This is a study in improving a binder one round at a time. The target is a DUF1697 domain-containing protein from Kordiimonadales, possibly one domain of a longer chain. The binder is a nanobody, a single antibody domain that usually grips its target through three loops, CDR1, CDR2 and CDR3.

Target sequence: MTVWIALFRGINVGGNNIVPMKELRTLLEGIGFSGVQTYIQSGNAVFSSSETSAEKIRTLILKSVEEKFGFTTKIMMLQRDELEAAVSANPFPEGEADPKMLHLFFLGARPENTDLAVFDQWKKDSESIALIGDVFYLHAREGIGRSKTAERAERLLAVSATARNWRSSCKILELAQSV

Starting design: QVQLVESGGGLVQAGGSLRLSCAVSGRTSSSYLFGWFRQAPGKEREFVAGIRWKGDKTYVADSAKGRFTISRDNAKNSVYLQMDSLKPEDTALYYCAASQASTTNPYGNERLYAYWGQGTQVTVSS

Here is the predicted structure of the unmutated complex.
């Protein structure tokens, strides 16, 4: 059995792509996943399955969401151990005291360009960034909402990225550890 | 690519001083981090001091605070560790390390550092 984490992108945003969390849990249980729990409207699901292919799981979920809710979404798949490693590797421990200002960007593939100097023209001096494994960390002391670093991360890294703040990342890991 | 070469290690009496040098070659960003780590026999490698390449921010681990100073040479691509009031427990292999991370403060998290020198031995006799 493998503990999986599904991070949704673009659901329940501005009245669009509405997915009630109770219905999402029911959908995931109907696929055959066990120990299903969800966290927050942005769509964070943890569950267990004997399936070891992240792509097969992602495809099943995407098809079921489209059939039930009528739209296509994007999902970042992680195993529990991957999230645990990402939380443990946090290079910005001072950001843990202000957890809405520290973000983990989970990357869909290993970035081709690992030279973070590409961010120099966009990054504020108040911001700290690091790339460790397949996770891009951003500590944005002035918040992420107006951060050009956050806005350009996918383009500059040339890979898909799904962001969660530190508080959410730690809570999702806690749920995954309870499965 | 960044390459790092340490020098300046040696044998010194307790209470003495040493200055370690780290010659930096390759292209760096003003926001890159440089640091000194050390590893004593039978112990885990530990952070000693860090500096942002720009030279404007430093951090020194508690075990070395008040005794060690990290600095950067304006005229050279070099990082220095000035070690004063040396103690036998400072005996270790000292590594220079570099990170491609952009930060506002140097950090002691070893996983942030991607480039490492070969190390220079410091031995403090009582």
């Amino acid at each position: 059995m493998t503990v999986w984490i599904a991070l949704f992108r673009g659901i329940n945003v501005g009245g669009n792509n509405i997915v009630p969390m109770k219905e999402l849990r029911t959908l995931l249980e109907g696929i055959g996943f066990s120990g299903v729990q969800t966290y927050i409207q942005s769509g964070n699901a943890v569950f267990s399955s004997s399936e070891t292919s992240a792509e097969k799981i992602r495809t099943l979920i995407l098809k079921s969401v489209e059939e039930k809710f009528g739209f296509t979404t994007k999902i970042m798949m992680l195993q529990r151990d991957e999230l645990e490693a990402a939380v443990s590797a946090n290079p910005f421990p001072e950001g843990e005291a202000d957890p809405k200002m520290l973000h983990l960007f989970f990357l869909g593939a290993r970035p081709e360009n690992t030279d973070l100097a590409v961010f120099d023209q966009w990054k504020k001096d108040s911001e700290s960034i690091a790339l460790i494994g397949d996770v891009f960390y951003l500590h944005a002391r002035e918040g992420i909402g107006r951060s050009k670093t956050a806005e350009r991360a996918e383009r500059l890294l040339a890979v898909s990225a799904t962001a969660r703040n530190w508080r959410s990342s730690c809570k999702i890991l806690e749920l995954a550890q309870s499965v | 690519q960044v390459q790092l070469v340490e020098s300046g290690g040696g044998l010194v009496q307790a209470g003495g001083s040493l200055r370690l040098s780290c010659a930096v070659s390759g292209r760096t960003s003003s926001s890159y981090l440089f640091g000194w780590f050390r590893q004593a026999p039978g112990k885990e490698r530990e952070f000693v001091a860090g500096i942002r390449w720009k030279g404007d921010k430093t951090y020194v681990a508690d075990s070395a605070k008040g005794r060690f100073t990290i600095s950067r040479d304006n005229a050279k691509n070099s990082v220095y560790l000035q070690m004063d009031s040396l103690k036998p427990e400072d005996t270790a292999l000292y590594y220079c390390a570099a990170s491609q991370a952009s930060t506002t403060n140097p950090y002691g998290n070893e996983r942030l550092y991607a480039y490492w020198g070969q190390g220079t031995q410091v031995t403090v006799s009582s």

Residues are numbered sequentially along each chain, not by an antibody scheme. In this binder, CDR1 lies around positions 27 to 33 and the long CDR3 around 99 to 115. The structures and the outcomes below are all computed, not measured. Each design carries one or more edits to the incumbent, the best design so far, and replaces it only if predicted to bind better. The starting design has no dependable placement on the target, so at first no contact can be read for any of its residues.

The first design combines Y32K in CDR1 with S102W and R111Q in CDR3. It swaps an aromatic ring for a positive charge, a small polar residue for a large aromatic one, and a positive charge for a neutral amide. What the old residues touch is unknown. With Y32K + S102W + R111Q in place, predicted binding to the target is weaker than for the incumbent, which stays. The new side chains have no trustworthy placement either, so the contacts cannot explain the drop or divide it among the three edits.

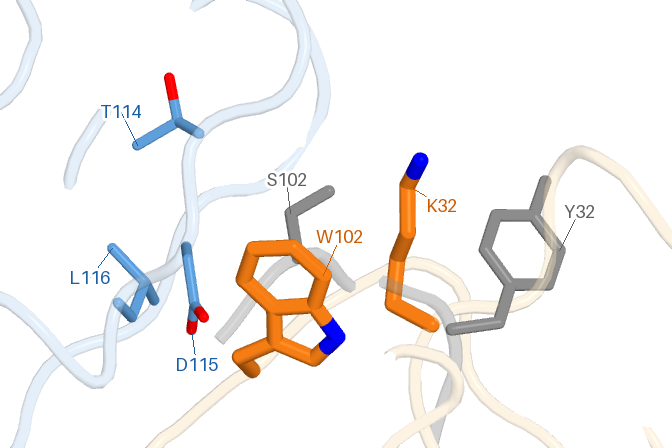
Close-up of S102W and Y32K, old side chains gray and new ones orange, with target residues T114, D115 and L116 in blue; the old binder is laid onto the new pose. In every panel, a dashed line is a polar contact in that particular model; the text follows the consensus of the predictions, so the two can differ.

The next design makes one edit, S29H, in CDR1. The old serine is small and polar, and its surroundings are still unresolved. Predicted change in binding for S29H: a large increase. It becomes the incumbent, now with a confident modelled pose in which H29 lies against N113, T114 and D115 in a target loop. Histidine's larger, polar ring probably gives CDR1 more to hold there than serine could.

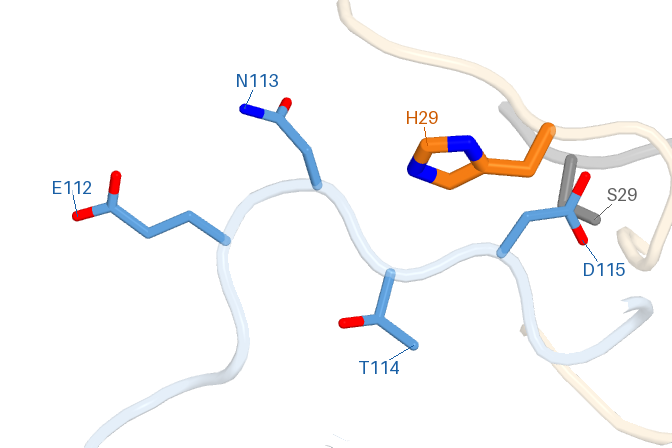
Close-up of S29H with target residues E112, N113, T114 and D115, the old binder laid onto the new pose.

With a pose to read, H29Q + Q100Y + N109D can be judged against known contacts. The binder's H29 sits on N113, T114 and D115. The side chain of Q100, early in CDR3, hydrogen-bonds to the backbone of T114 and L116 and rests on L116, while its own backbone pairs with that of L131. The side chain of N109 hydrogen-bonds to the backbone of P91. Seemingly, the affinity predicted for this variant is far lower than the incumbent's, and the incumbent stays. The confident placement disappears. Three contacting residues change together, so the loss cannot be pinned on any one of them.

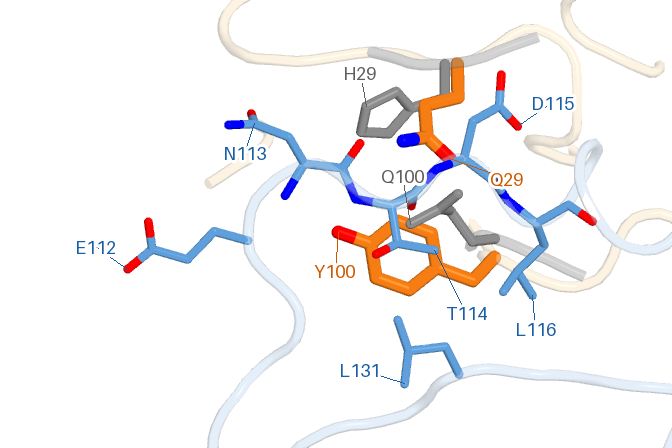
Close-up of Q100Y and H29Q with target residues E112, N113, T114, D115, L116 and L131, the variant laid onto the earlier design's pose.

G108S + A114E changes two small CDR3 residues. G108 has no lasting contact with the target, and A114 only grazes I132. With both edits in place, predicted binding is stronger than for the incumbent, and the pair is carried forward. S108 still makes no lasting contact. E114 forms a salt bridge with the target's R110, lies against I132 and hydrogen-bonds through its side chain to the backbone of G133. Opposite charges meeting at R110 are a likely source of the gain, though G108S is not tested alone.

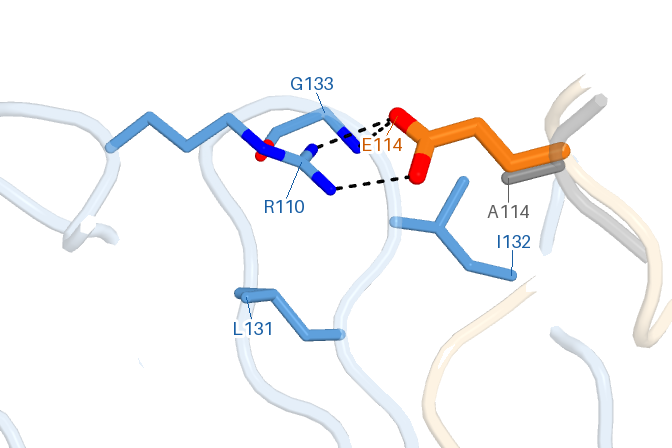
Close-up of A114E with target residues R110, L131, I132 and G133.

H29R returns to CDR1. In the new incumbent, H29 still covers N113, T114 and D115, and its side chain also hydrogen-bonds to the backbone of E112. Predicted change in binding for H29R: a large decrease. The incumbent stays, and the variant has no reliable pose. Charge alone might suggest that arginine would suit a site beside D115, so the result is a caution: arginine's longer, flexible chain apparently does not replace the histidine ring.

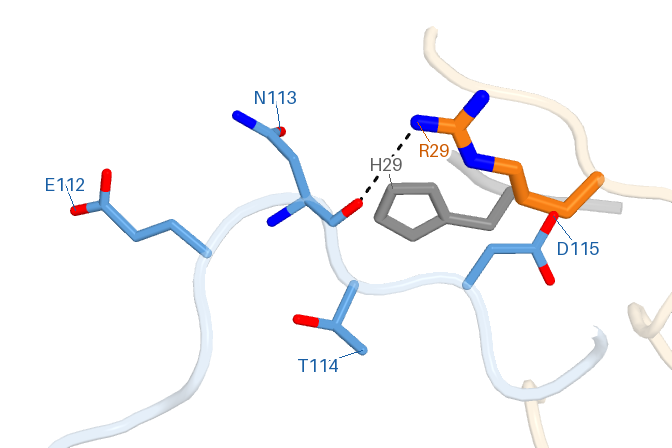
Close-up of H29R with target residues E112, N113, T114 and D115.

S31G removes a side chain from CDR1. S31 hydrogen-bonds to D115 through both its backbone and its side chain, its side chain also bonds to the backbone of L116, and it rests on L116 and A117. Seemingly, the S31G variant's predicted affinity is far lower than the incumbent's, which is kept. G31 just skims A117. Nearby, H29 loses its bond to E112 and its packing on N113, and Q100 loses its bond to L116. Glycine has no hydroxyl to offer, which plausibly loosens the whole patch.

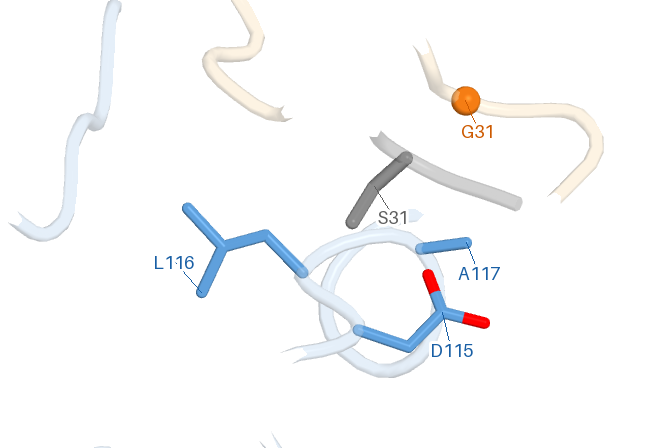
Close-up of S31G with target residues D115, L116 and A117.

A101Y puts a large aromatic residue in CDR3 where a small alanine packs against A130 on a target strand. With A101Y in place, binding is predicted to be much weaker than for the incumbent, which stays. No confident placement remains for Y101. The likely problem is size: the alanine sits close against the strand, and tyrosine needs far more room.

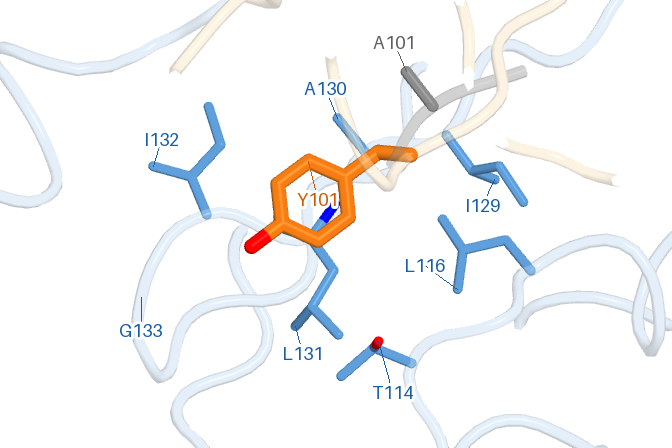
Close-up of A101Y with target residues T114, L116, I129, A130, L131, I132 and G133.

S30G tests the serine between H29 and S31. S30 hydrogen-bonds to D115 through both its backbone and its side chain. Predicted change in binding for S30G: a large decrease, so the incumbent remains. G30 has only a slight contact with D115. H29 also loses its bond to E112 and its packing on T114, and S31 loses its backbone bond to D115. The missing hydroxyl probably matters, and the effect again spreads to neighboring residues.

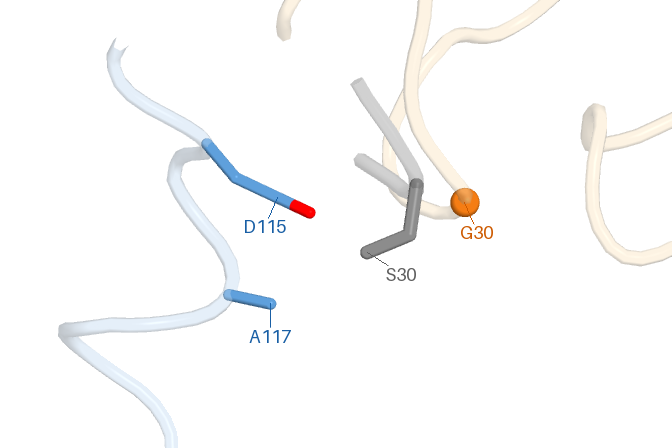
Close-up of S30G with target residues D115 and A117.

S102G + L112F + E114D edits three CDR3 contacts. S102 packs on K123 and I129 and pairs backbone to backbone with I129. L112 packs on P91 and F92. E114 holds R110 by a salt bridge, lies on I132 and bonds to the backbone of G133. Seemingly, this variant's predicted affinity is far below the incumbent's, which stays. None of the three can be placed confidently. Aspartate keeps the negative charge of glutamate but is shorter, so reach may matter at 114; the grouped edits leave that open.

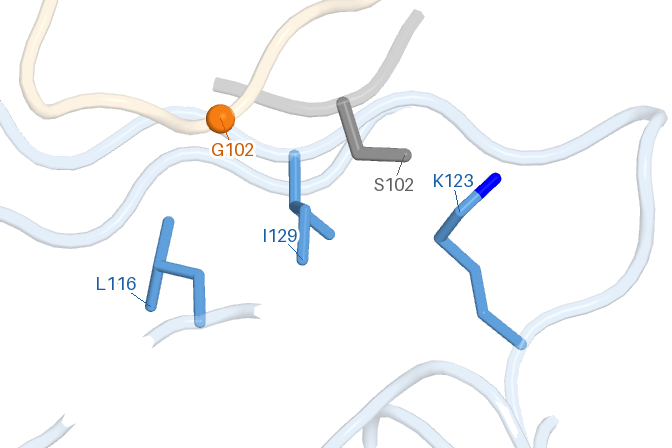
Close-up of S102G with target residues L116, K123 and I129, the variant laid onto the earlier design's pose.

S99L acts at the start of CDR3, where S99 makes only marginal contact with L131 and I132. With S99L in place, predicted binding is much weaker than for the incumbent, which is retained. The variant's pose is unresolved. Greasy leucine might seem a natural partner for L131 and I132, but its extra bulk may not fit where the small serine does.

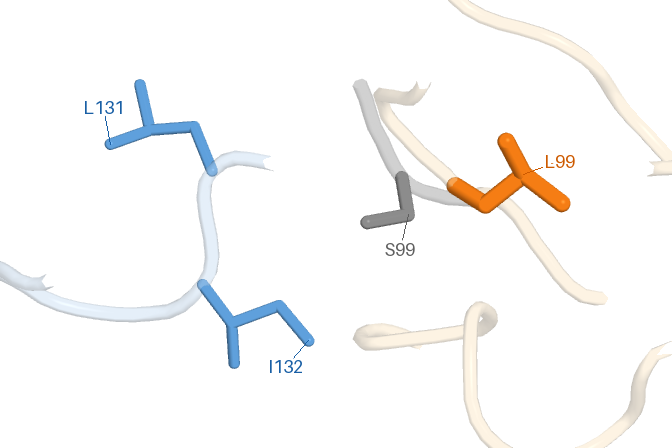
Close-up of S99L with target residues L131 and I132.

L33I exchanges one greasy residue for another of similar size but different branching, at the end of CDR1. L33 has no lasting contact with the target. Predicted change in binding for L33I: an increase. The edit joins the incumbent. I33 has no lasting contact either, so the interface does not explain the gain; a subtle effect on the shape of the loop is possible but not shown.

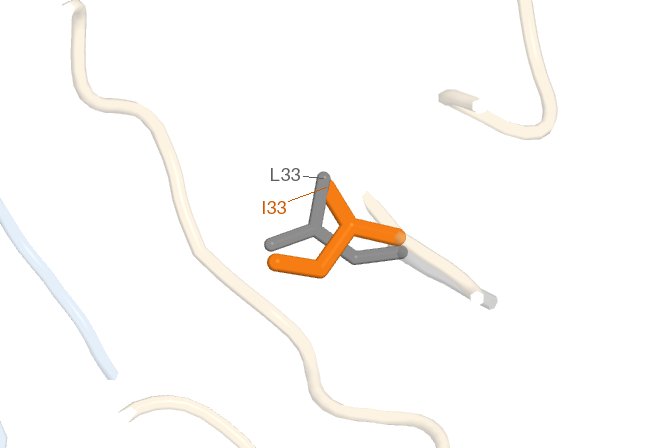
Close-up of L33I, with no target residue close enough to be drawn.

H29R + S31Y + R111Q spans both loops. H29 and S31 hold the stretch from E112 to A117 as described above. The side chain of R111 hydrogen-bonds to the backbone of S88 and N90 and packs on N90. Seemingly, the predicted affinity of this variant is far lower than the incumbent's, and none of its edits is kept. The confident pose is gone. H29R alone was already predicted to be very harmful, so this design says little about S31Y or R111Q.

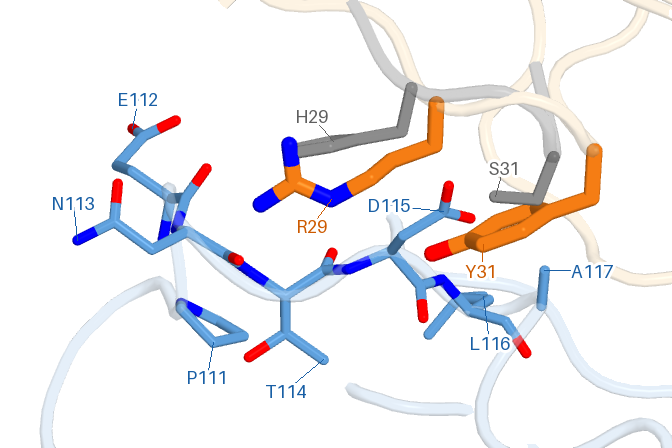
Close-up of S31Y and H29R with target residues P111, E112, N113, T114, D115, L116 and A117, the variant laid onto the earlier design's pose.

S31A + Y32K edits neighbors in CDR1. S31 bonds to D115 and L116 and packs on L116 and A117, while Y32 comes only marginally near R110. With both edits in place, predicted binding is much weaker than for the incumbent, which stays. Neither new residue has a reliable placement. Alanine lacks serine's hydroxyl, and K32 brings a positive charge near the positive R110; either could contribute, and the pair does not separate them.

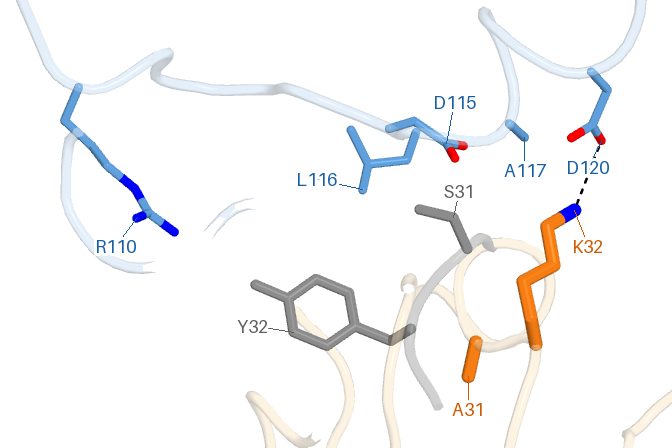
Close-up of S31A and Y32K with target residues R110, D115, L116, A117 and D120.

R111A + Y115R changes two residues late in CDR3. R111 reaches the backbone of S88 and N90, and Y115 hydrogen-bonds to R110. Predicted change in binding for R111A + Y115R: a large decrease. The incumbent holds, and the variant's pose is not confident. Alanine cannot make the polar contacts of R111, and R115 would set like charge near R110. Both are plausible costs, with neither isolated.

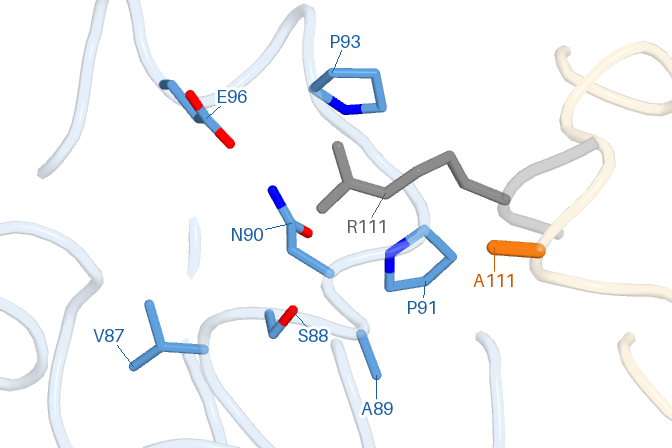
Close-up of R111A with target residues V87, S88, A89, N90, P91, P93 and E96.

T103D + N109I alters two polar CDR3 residues. T103 hydrogen-bonds to S128 and packs on it, and the side chain of N109 bonds to the backbone of P91. Seemingly, the variant's predicted affinity is far lower than the incumbent's, which is unchanged. No contact can be read with confidence. Isoleucine's side chain cannot hydrogen-bond as asparagine's does, a likely cost at 109, but the share due to T103D is unknown.

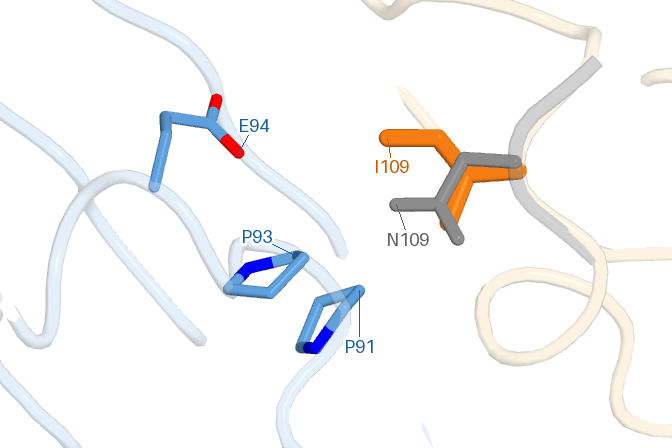
Close-up of N109I with target residues P91, P93 and E94.

S31T + T104H + R111K keeps some of the old chemistry while changing size and shape. S31 holds D115, L116 and A117; T104 makes slight contact with D125 and S128; R111 bonds to the backbone of S88 and N90. With these edits in place, predicted binding is stronger than for the incumbent, and all three are carried forward. T31 keeps its side-chain bonds to D115 and L116 and its packing, but loses the backbone bond to D115. K111 keeps S88 and loses N90. H104 gains a hydrogen bond to D125 and packs on it. That polar contact is the clearest addition, though the edits are not tested apart.

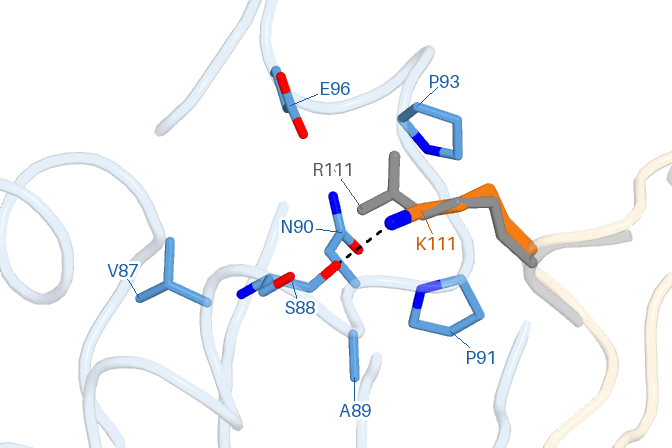
Close-up of R111K with target residues V87, S88, A89, N90, P91, P93 and E96.

S30T + N109D + E114R starts from that incumbent. S30 bonds twice to D115, N109 now has only light contact with P91 and P93, and E114 holds R110, I132 and G133. Predicted change in binding for this trio: a large decrease, so the incumbent stands. The variant has no dependable pose. E114R replaces an attraction to R110 with like charge, a likely penalty, but the other two edits may also contribute.

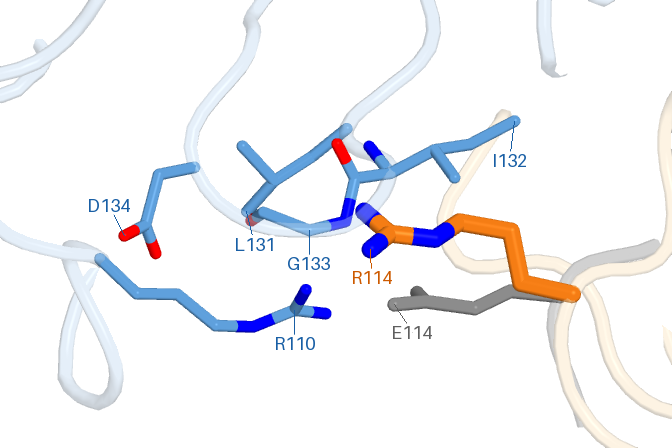
Close-up of E114R with target residues R110, L131, I132, G133 and D134, the variant laid onto the earlier design's pose.

The overall best is therefore the design that gained S31T + T104H + R111K, on top of S29H, G108S + A114E and L33I. Its predicted binding is far stronger than the starting design's, and its modelled interface is confident.

Best design: QVQLVESGGGLVQAGGSLRLSCAVSGRTHSTYIFGWFRQAPGKEREFVAGIRWKGDKTYVADSAKGRFTISRDNAKNSVYLQMDSLKPEDTALYYCAASQASTHNPYSNEKLYEYWGQGTQVTVSS

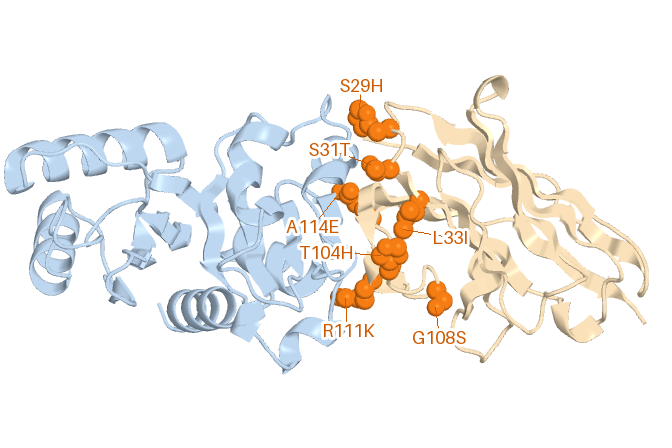
The whole final complex, target pale blue and binder pale orange, with the side chains that differ from the start shown as orange spheres.

What this target wants, as far as the predictions show, is a CDR1 that fits closely over E112 to A117. They favor histidine at 29, where arginine alone fares far worse. At 30 and 31 they favor small side chains with a hydroxyl: glycine is very costly at either position, serine works at both, and threonine is accepted at 31 within a winning group. Threonine at 30 appears only in a losing group, so its own effect is unknown.

CDR3 runs along the strand from S128 to I132, and the predictions favor keeping it slim there. Serine at 99 and alanine at 101 should stay small, since leucine and tyrosine are each strongly unfavorable. Q100, S102 and T103 make useful modelled contacts, but their replacements were tested only in groups. Histidine at 104 is a promising polar partner for D125, with the same caution.

Farther along, glutamate at 114 suits the positive R110; aspartate and arginine there appear only in losing groups. Position 111 favors a long, positively charged side chain reaching the backbone of S88, and lysine can serve. Y115 adds a polar contact with R110, and L112 a greasy one with F92. In the final model, the unedited R27 and N105 also contribute, R27 at N113 and N105 at E94 and R141.

The predictions advise against bulk beside the strand, against losing the hydroxyls that face D115, and against placing positive charge near R110. They also show that an edit can help without touching the target, as L33I does, for reasons the contacts do not reveal.